# Designing a minibinder against an Asp23/Gls24 family protein

The target was an Asp23/Gls24 family envelope stress response protein from a Thermotogota bacterium.

Target sequence: MEYGNIEISDSVLKEIAVKSLADFQGLDISDPKEAKKLRKAVEIERLDSETLSVNVRVAVKFGEVIPEYVKKLQDKLSSDLEALTGMKVASVNVTVEEVLLEGAQEYTPTEESKTEENG

Starting binder: GPPRRNAVLEFRLERRGRHEFLIEMEARAPDGRRLPFRISMSLRLPSDEAFREEALRTFDFIAREARLSPELRERYRRRYAAAVERVLAQ

Backbone model:
Amino acid sequence: MEYGNIEISDSVLKEIAVKSLADFQGLDISDPKEAKKLRKAVEIERLDSETLSVNVRVAVKFGEVIPEYVKKLQDKLSSDLEALTGMKVASVNVTVEEVLLEGAQEYTPTEESKTEENG
Amino acid sequence: GPPRRNAVLEFRLERRGRHEFLIEMEARAPDGRRLPFRISMSLRLPSDEAFREEALRTFDFIAREARLSPELRERYRRRYAAAVERVLAQ
């Protein structure tokens, strides 16, 4: 069902995706430190007026069943975004950055996200 | 539901850096319609062997979720394994 033809800002799309990621990971978005990390992990790309893609970086605990985790995350993000915005999600692209470290949930992306000045 | 004998499995594997790899897979019905068995992920992995293991694990997961028949799964697994080795030879 189309949610009307109003323009939803990119910042609202990002906030929805960030909250969805937080819910998926069981994190409290009211904690400013957690919210900041989650915002750095999520990028929204508007492909056209009705379609978007999501890029998300996550740390996955060593030993996790990575493809199952990724599929569940992709399903959660696309479902939440489509339900709340009426837009179509063309793709959810997941980067798994923490397979090398056991138990690390607060891994900060090291090389690909150093240019946050573009926000 | 019954095993699928006619699903189309598409995949793209790439080396994007010394420790960075892309795995994309999706399943489609014979008429081209996407089935809900898609994955798209970039991985940082410590070695080529880690990529081989994770790529095959991902194939096994998708093949199981898509309920590919044993014959179809074996055919795609062979093609997929060859693609894994081609990526590692780069």
């Amino acid at each position: 069902m189309e949610y009307g033809n109003i323009e939803i800002s990119d910042s609202v799309l990002k906030e929805i995706a960030v909250k969805s990621l937080a819910d998926f990971q069981g994190l409290d978005i009211s904690d400013p430190k957690e919210a900041k990390k989650l915002r750095k992990a999520v990028e929204i790309e508007r492909l056209d007026s009705e379609t978007l893609s999501v890029n998300v970086r996550v740390a996955v605990k060593f030993g996790e069943v990575i493809p199952e985790y990724v599929k569940k995350l992709q399903d959660k993000l696309s479902s939440d975004l489509e339900a709340l915005t009426g837009m179509k999600v063309a793709s959810v692209n997941v980067t798994v950055e923490e397979v090398l470290l056991e138990g690390a949930q607060e891994y900060t992306p090291t090389e690909e996200s150093k240019t946050e000045e573009n926000g | 539901g019954p095993p699928r004998r006619n699903a189309v499995l598409e995949f793209r594997l790439e080396r994007r850096g010394r420790h960075e790899f892309l795995i994309e897979m999706e399943a489609r019905a014979p008429d081209g319609r996407r089935l809900p068995f898609r994955i798209s992920m970039s991985l940082r992995l410590p070695s080529d062997e880690a990529f081989r293991e994770e790529a095959l694990r991902t194939f096994d997961f998708i093949a199981r979720e898509a309920r590919l028949s044993p014959e179809l799964r074996e055919r795609y697994r062979r093609r997929y394994a060859a693609a894994v080795e081609r990526v590692l030879a780069q």

Every structure and binding effect described here was computed rather than measured.

1. The first mutant changed the binder's leucine 43 to arginine, proline 46 to isoleucine and glutamate 54 to lysine. Its interface was plausibly far less stable, and the starting sequence remained the working design. Leu43, on the binder's third strand, had packed against target Val96, and Glu54, on its first helix, against target Ile66; Pro46 had no steady contact. No reliable pose emerged, though two new positive charges beside hydrophobic residues may have been costly.

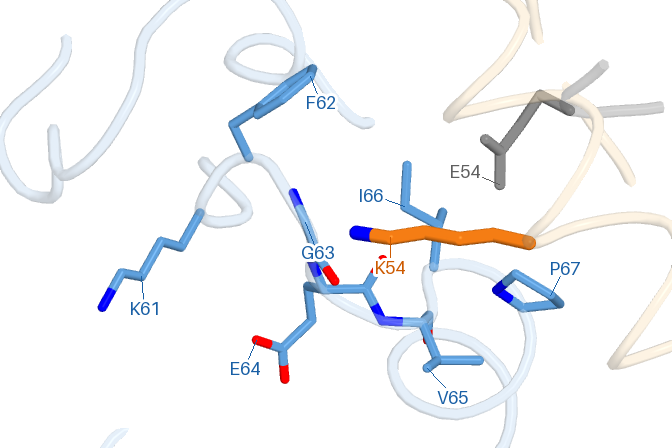
Glutamate 54 to lysine near target Val65, Ile66 and Pro67, with the old side chain gray, the new one orange and target residues blue. These views use one predicted model apiece and draw its polar contacts as dashes; the discussion ignores those that don't recur across predictions.

2. Bearing glutamate 20 to threonine, serine 40 to histidine and glutamate 54 to phenylalanine, the binder was predicted to bind much less strongly. Ser40 had made a backbone hydrogen bond with target Val94, while Glu20 had no regular partner. Bulky rings at 40 and 54 might have crowded the interface, but the complex was too uncertain to show this.

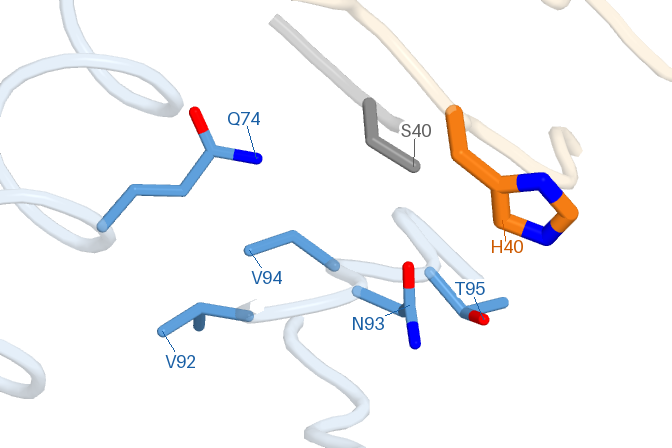
Serine 40 to histidine beside target Gln74, Asn93 and Val94.

3. Arginine 4 to leucine, glutamate 20 to aspartate and serine 40 to proline together seemed unfavorable to modelled binding. Of the three original residues, only Ser40 had steadily engaged the target. Proline lacks an amide hydrogen and tends to disrupt strands, so I suspected it, although there was no trustworthy pose to inspect.

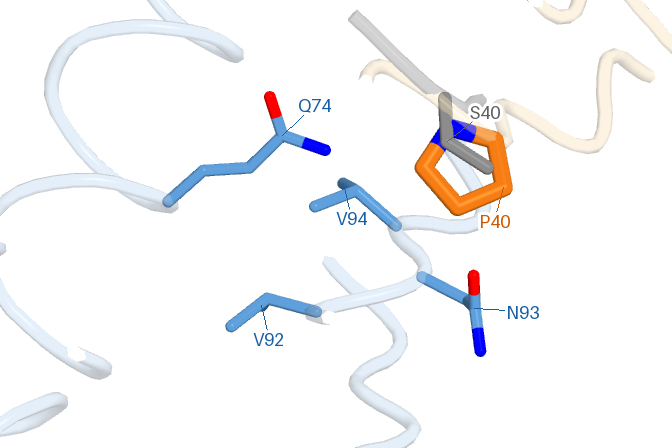
Serine 40 to proline near target Val92, Asn93 and Val94.

4. On the next prediction, leucine 43 to valine with glutamate 54 to arginine would make binding weaker. The mutant could not be placed with confidence. Valine suits a strand but may have been too short to reach target Val96, and arginine reversed the charge beside target Ile66. Either could have been responsible.

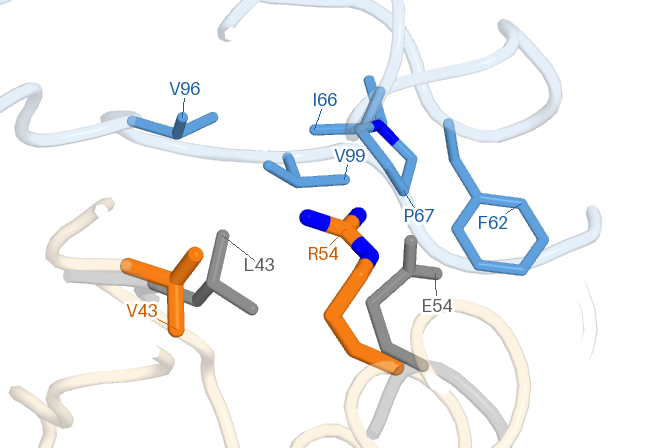
Glutamate 54 to arginine and leucine 43 to valine, with target Ile66, Val96 and Val99.

5. Given leucine 45 to phenylalanine alone, the binder was expected to bind worse. Leu45, in the loop just past the third strand, had rested against target Val99, and the mutant had no dependable pose. Both side chains are hydrophobic, so shape probably mattered, with the rigid ring fitting less well than leucine.

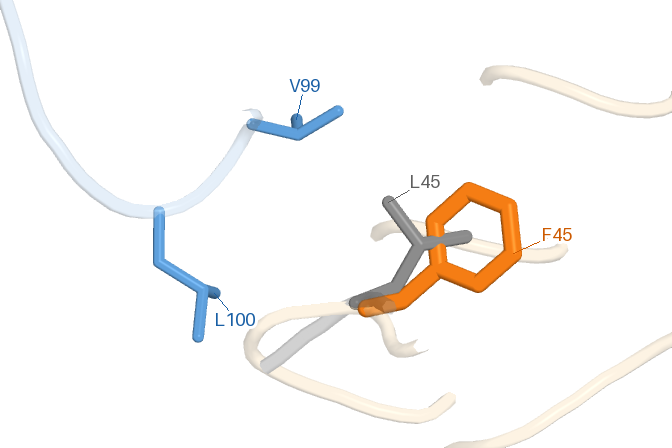
Leucine 45 to phenylalanine beside target Val99 and Leu100.

6. For phenylalanine 37 to proline, arginine 44 to aspartate and glutamate 53 to arginine, the predicted outcome was a gain of affinity, and this became the working design. In a shifted pose, Pro37 packed against target Lys71, which phenylalanine had only grazed. Asp44 kept the backbone bond to target Val96 and added contact with target Glu97, while position 53 stayed clear of the interface. Binder Ile39 also reached target Lys71 and binder Met41 reached target Pro67, although Ser40 lost its bond to target Val94. No single mutation could be credited.

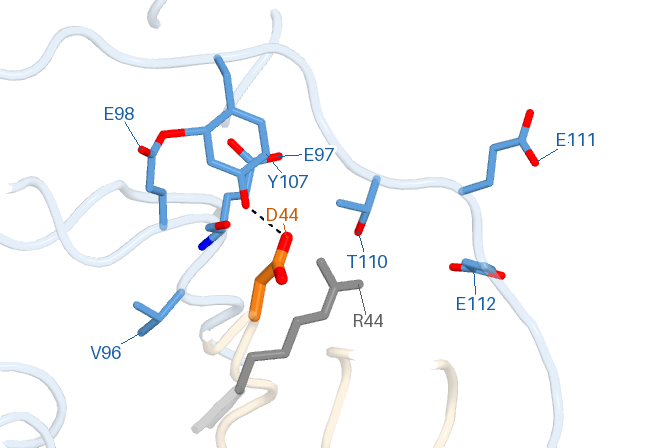
Arginine 44 to aspartate near target Val96, Glu97 and Glu98.

7. After serine 42 to glycine and arginine 57 to phenylalanine, the modelled interface was far less stable, and both were dropped. Ser42 had bonded through its backbone to target Val94 and Val96 and packed against Thr95. The binder's Arg57, on the first helix, had leaned on target Pro67. With strand and helix both altered and no credible pose, this mutant alone could not separate the causes.

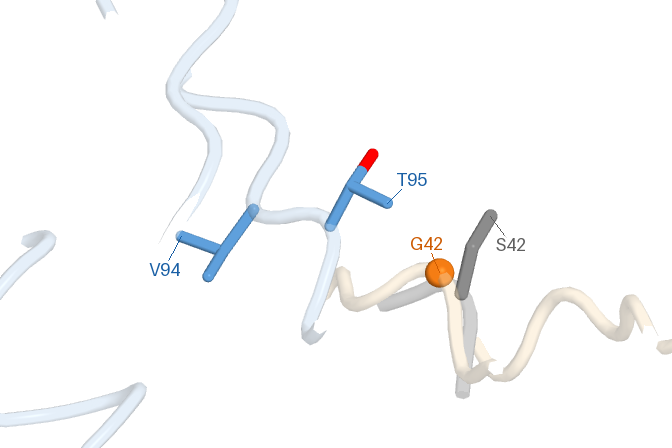
Serine 42 to glycine opposite target Val94 and Thr95.

8. With serine 42 to valine, aspartate 44 to histidine and glutamine 90 to tyrosine, the binder was predicted to bind less strongly. Val42 and His44 kept their predecessors' contacts, and position 90 remained away from the target. However, the pose moved, parting Ile39 from target Lys71 and breaking a hydrogen bond from the Ser40 backbone to target Gln74. The larger strand side chains may have been accommodated at their neighbours' expense.

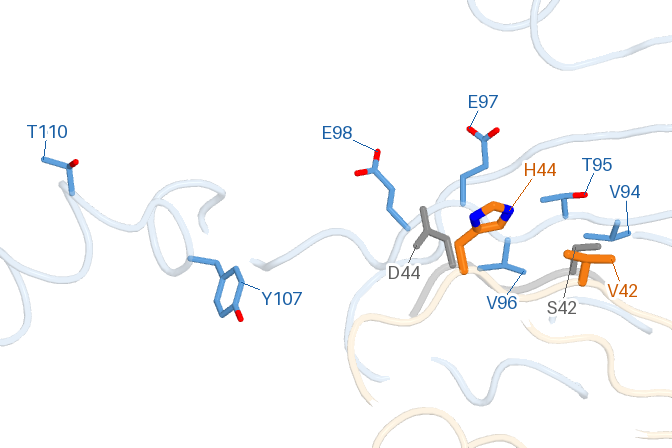
Serine 42 to valine and aspartate 44 to histidine along target Val94 to Glu98.

9. Glutamate 20 to aspartate with threonine 58 to aspartate appeared strongly unfavorable to computed binding, leaving no convincing pose. Glu20 had no steady contact, whereas Thr58 had packed against target Pro67. A carboxylate pressed against a nonpolar ring would lose water without gaining a partner, making position 58 the likelier cause.

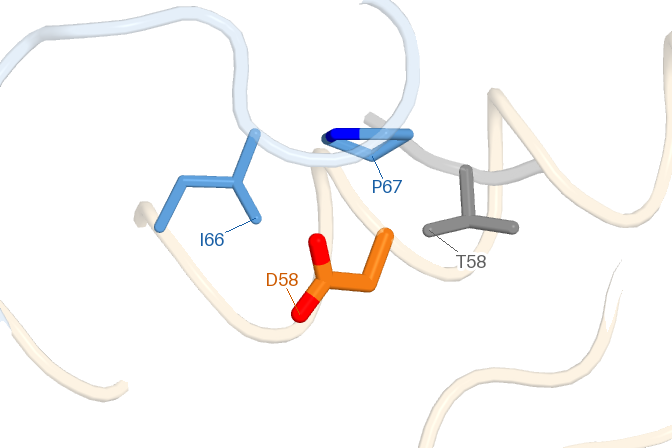
Threonine 58 to aspartate beside target Ile66 and Pro67.

10. By prediction, arginine 12 to asparagine, glutamate 14 to aspartate and aspartate 44 to asparagine would make binding much weaker. The binding mode was unresolved. Only Asp44 had engaged the target, at Val96 and Glu97, and asparagine kept its shape but removed its charge. The other mutations put poor strand formers into the binder's first strand, so the fold itself may have suffered.

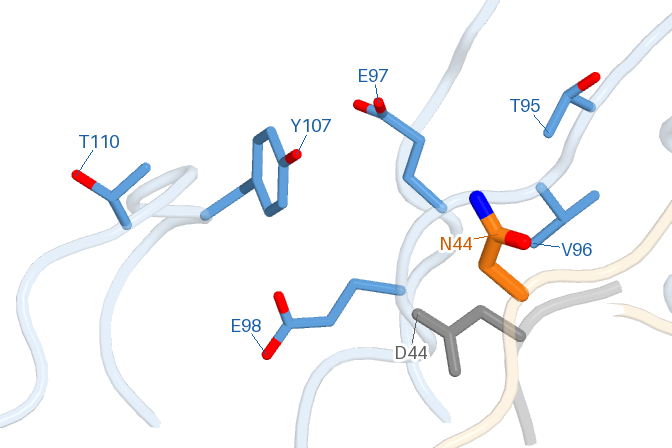
Aspartate 44 to asparagine near target Thr95, Val96 and Glu97.

11. Given serine 42 to glycine by itself, the binder was expected to bind better, and this became the working design. Gly42 gave up the packing against target Thr95 but kept the backbone bonds to Val94 and Val96 as the pose shifted. Removing the side chain perhaps let the paired strands settle more comfortably. It also suggested that the loss in mutant 7 came from the binder's arginine 57 to phenylalanine, alone or in combination.

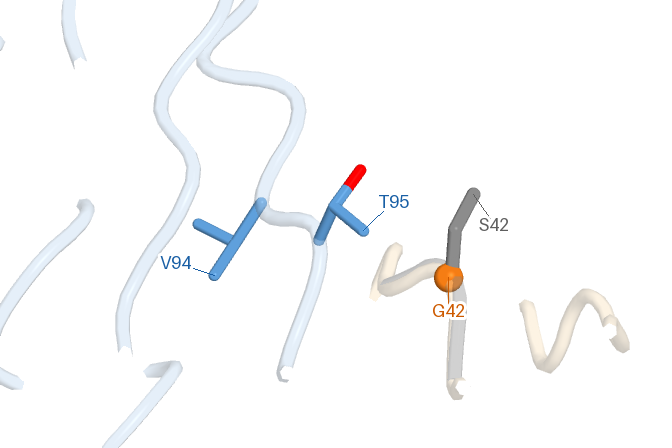
Serine 42 to glycine alongside target Val94 and Thr95.

12. For proline 37 to serine, glycine 42 to asparagine and aspartate 44 to arginine, the prediction was a large loss of affinity. Asn42 kept the backbone bonds and added packing and a hydrogen bond with target Thr95. In the shifted pose, binder Pro36, Ile39 and Ser40 found contacts with target Lys71, Val70 and Asn93, respectively. But Arg44 lost the backbone bond to target Val96, Ser37 only brushed target Lys71, and Ile39 left that lysine. The new contacts apparently could not offset these losses.

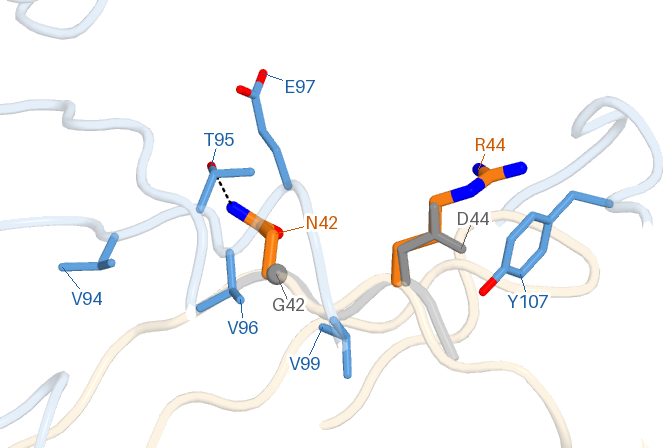
Glycine 42 to asparagine and aspartate 44 to arginine, with target Val94 to Glu97.

13. After asparagine 6 to glycine and methionine 41 to phenylalanine, the interface was plausibly more stable, and both were carried forward. Position 6 stayed out of contact. Phe41 met the same target residues as methionine, Ile66, Pro67 and Val70, perhaps filling that hydrophobic patch better, though it was not tested alone. The pose shifted again: Asp44 formed a salt bridge with the target's Arg57, and Leu45 added target Val96 and Glu97. Meanwhile Pro37 and Ile39 left target Lys71, and Ile39 also left target Pro67.

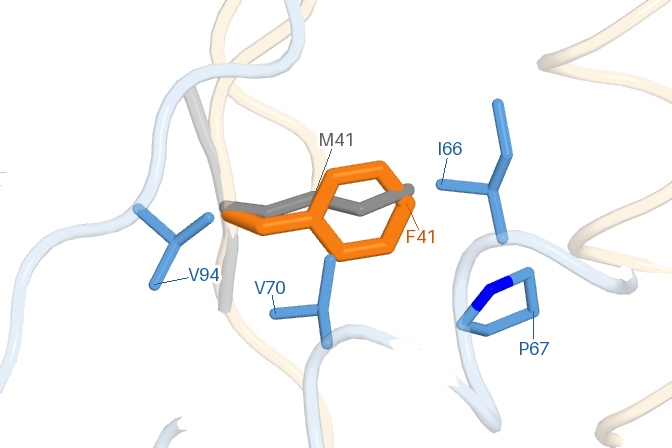
Methionine 41 to phenylalanine with target Ile66, Pro67, Val70 and Val94.

14. Carrying glycine 42 to asparagine and phenylalanine 61 to glutamate, the binder was predicted to bind less strongly. Asn42 again hydrogen bonded to target Thr95. On the first helix, Phe61 had covered target Val65, Pro67 and Glu68, but glutamate retained only Val65 and may have been repelled by Glu68. Binder Phe41 gained target Val94 and binder Ile62 gained target Pro67, while Asp44 lost target Glu97 and Leu45 lost target Val99. Losing the aromatic cover was a plausible cause, though asparagine may have contributed.

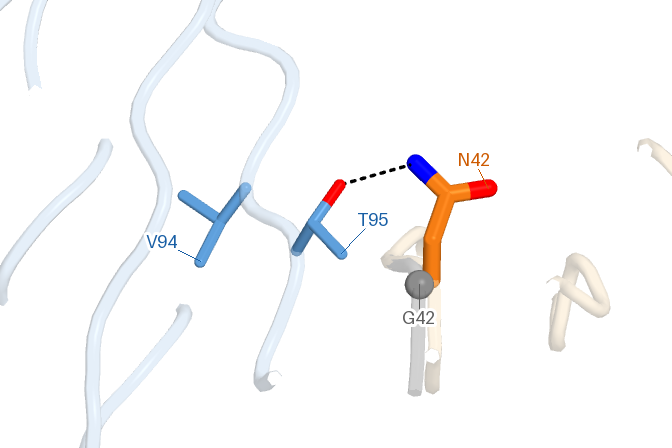
Glycine 42 to asparagine facing target Val94 and Thr95.

15. Aspartate 44 to arginine with alanine 89 to arginine seemed highly unfavorable to predicted binding. Position 89 made no steady contact either way. Arg44 kept the backbone bond to target Val96 but lost target Glu97 and the salt bridge with target Arg57, whose charge it now shared. As the pose moved, Ile39 regained target Pro67, but Ser40 lost target Gln74 and Leu45 lost target Val96 and Glu97. The charge reversal was the likeliest explanation.

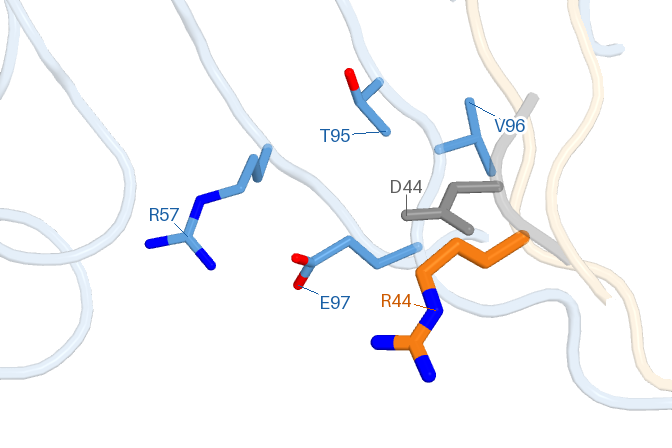
Aspartate 44 to arginine near target Arg57, Val96 and Glu97.

16. On this prediction, glutamate 20 to methionine with phenylalanine 41 to glycine would make binding much weaker. Position 20 lost its faint contacts with target Arg57 and Thr95. Glycine removed the ring that had covered target Ile66, Pro67 and Val70, and the binder took a different pose, with Gly41 just skimming target Leu101, Glu102 and Ala104. That hydrophobic anchor had probably held the binder in place.

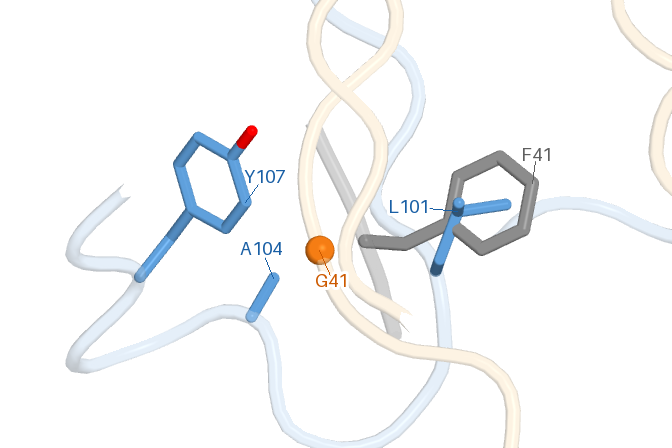
Phenylalanine 41 to glycine, with target Leu101, Ala104 and Tyr107.

The best design was mutant 13, which accumulated the mutations of mutants 6, 11 and 13. It had a confidently modelled interface and was predicted to bind far better than the start.

Final binder: GPPRRGAVLEFRLERRGRHEFLIEMEARAPDGRRLPPRISFGLDLPSDEAFRREALRTFDFIAREARLSPELRERYRRRYAAAVERVLAQ

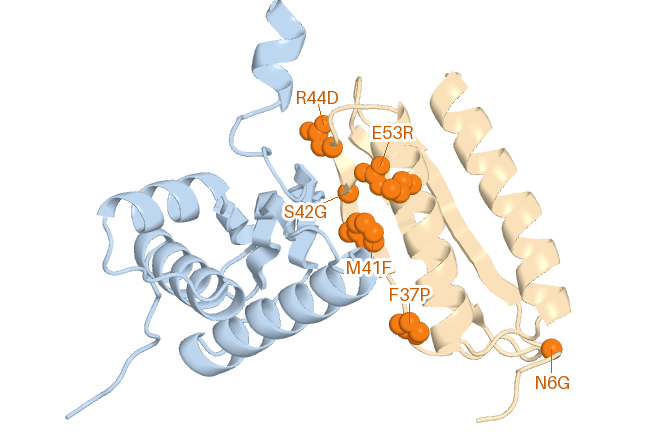
The final complex, with the target pale blue, the binder pale orange and side chains that differ from the start as orange spheres.

Against this target, the predictions favored a binder strand paired with target Val94 and Val96 through the backbone at positions 42 and 44, with the backbone at 40 bonded to target Gln74. Glycine did best at 42, and aspartate at 44, where it could reach target Arg57. Position 41 called for a large hydrophobic side chain over target Ile66, Pro67 and Val70, while leucines suited 43 and 45, against target Val96 to Val99. On the binder's helix, the predictions favored keeping Glu54 against target Ile66, Thr58 against Pro67 and aromatic Phe61 across Val65, Pro67 and Glu68.

They argued against phenylalanine at binder positions 45 and 57. More tentatively, since these mutations came with others, they disfavored proline at 40, glycine at 41, larger side chains at 42, positive charge at 43, 44 or 54, and acidic residues at 58 or 61.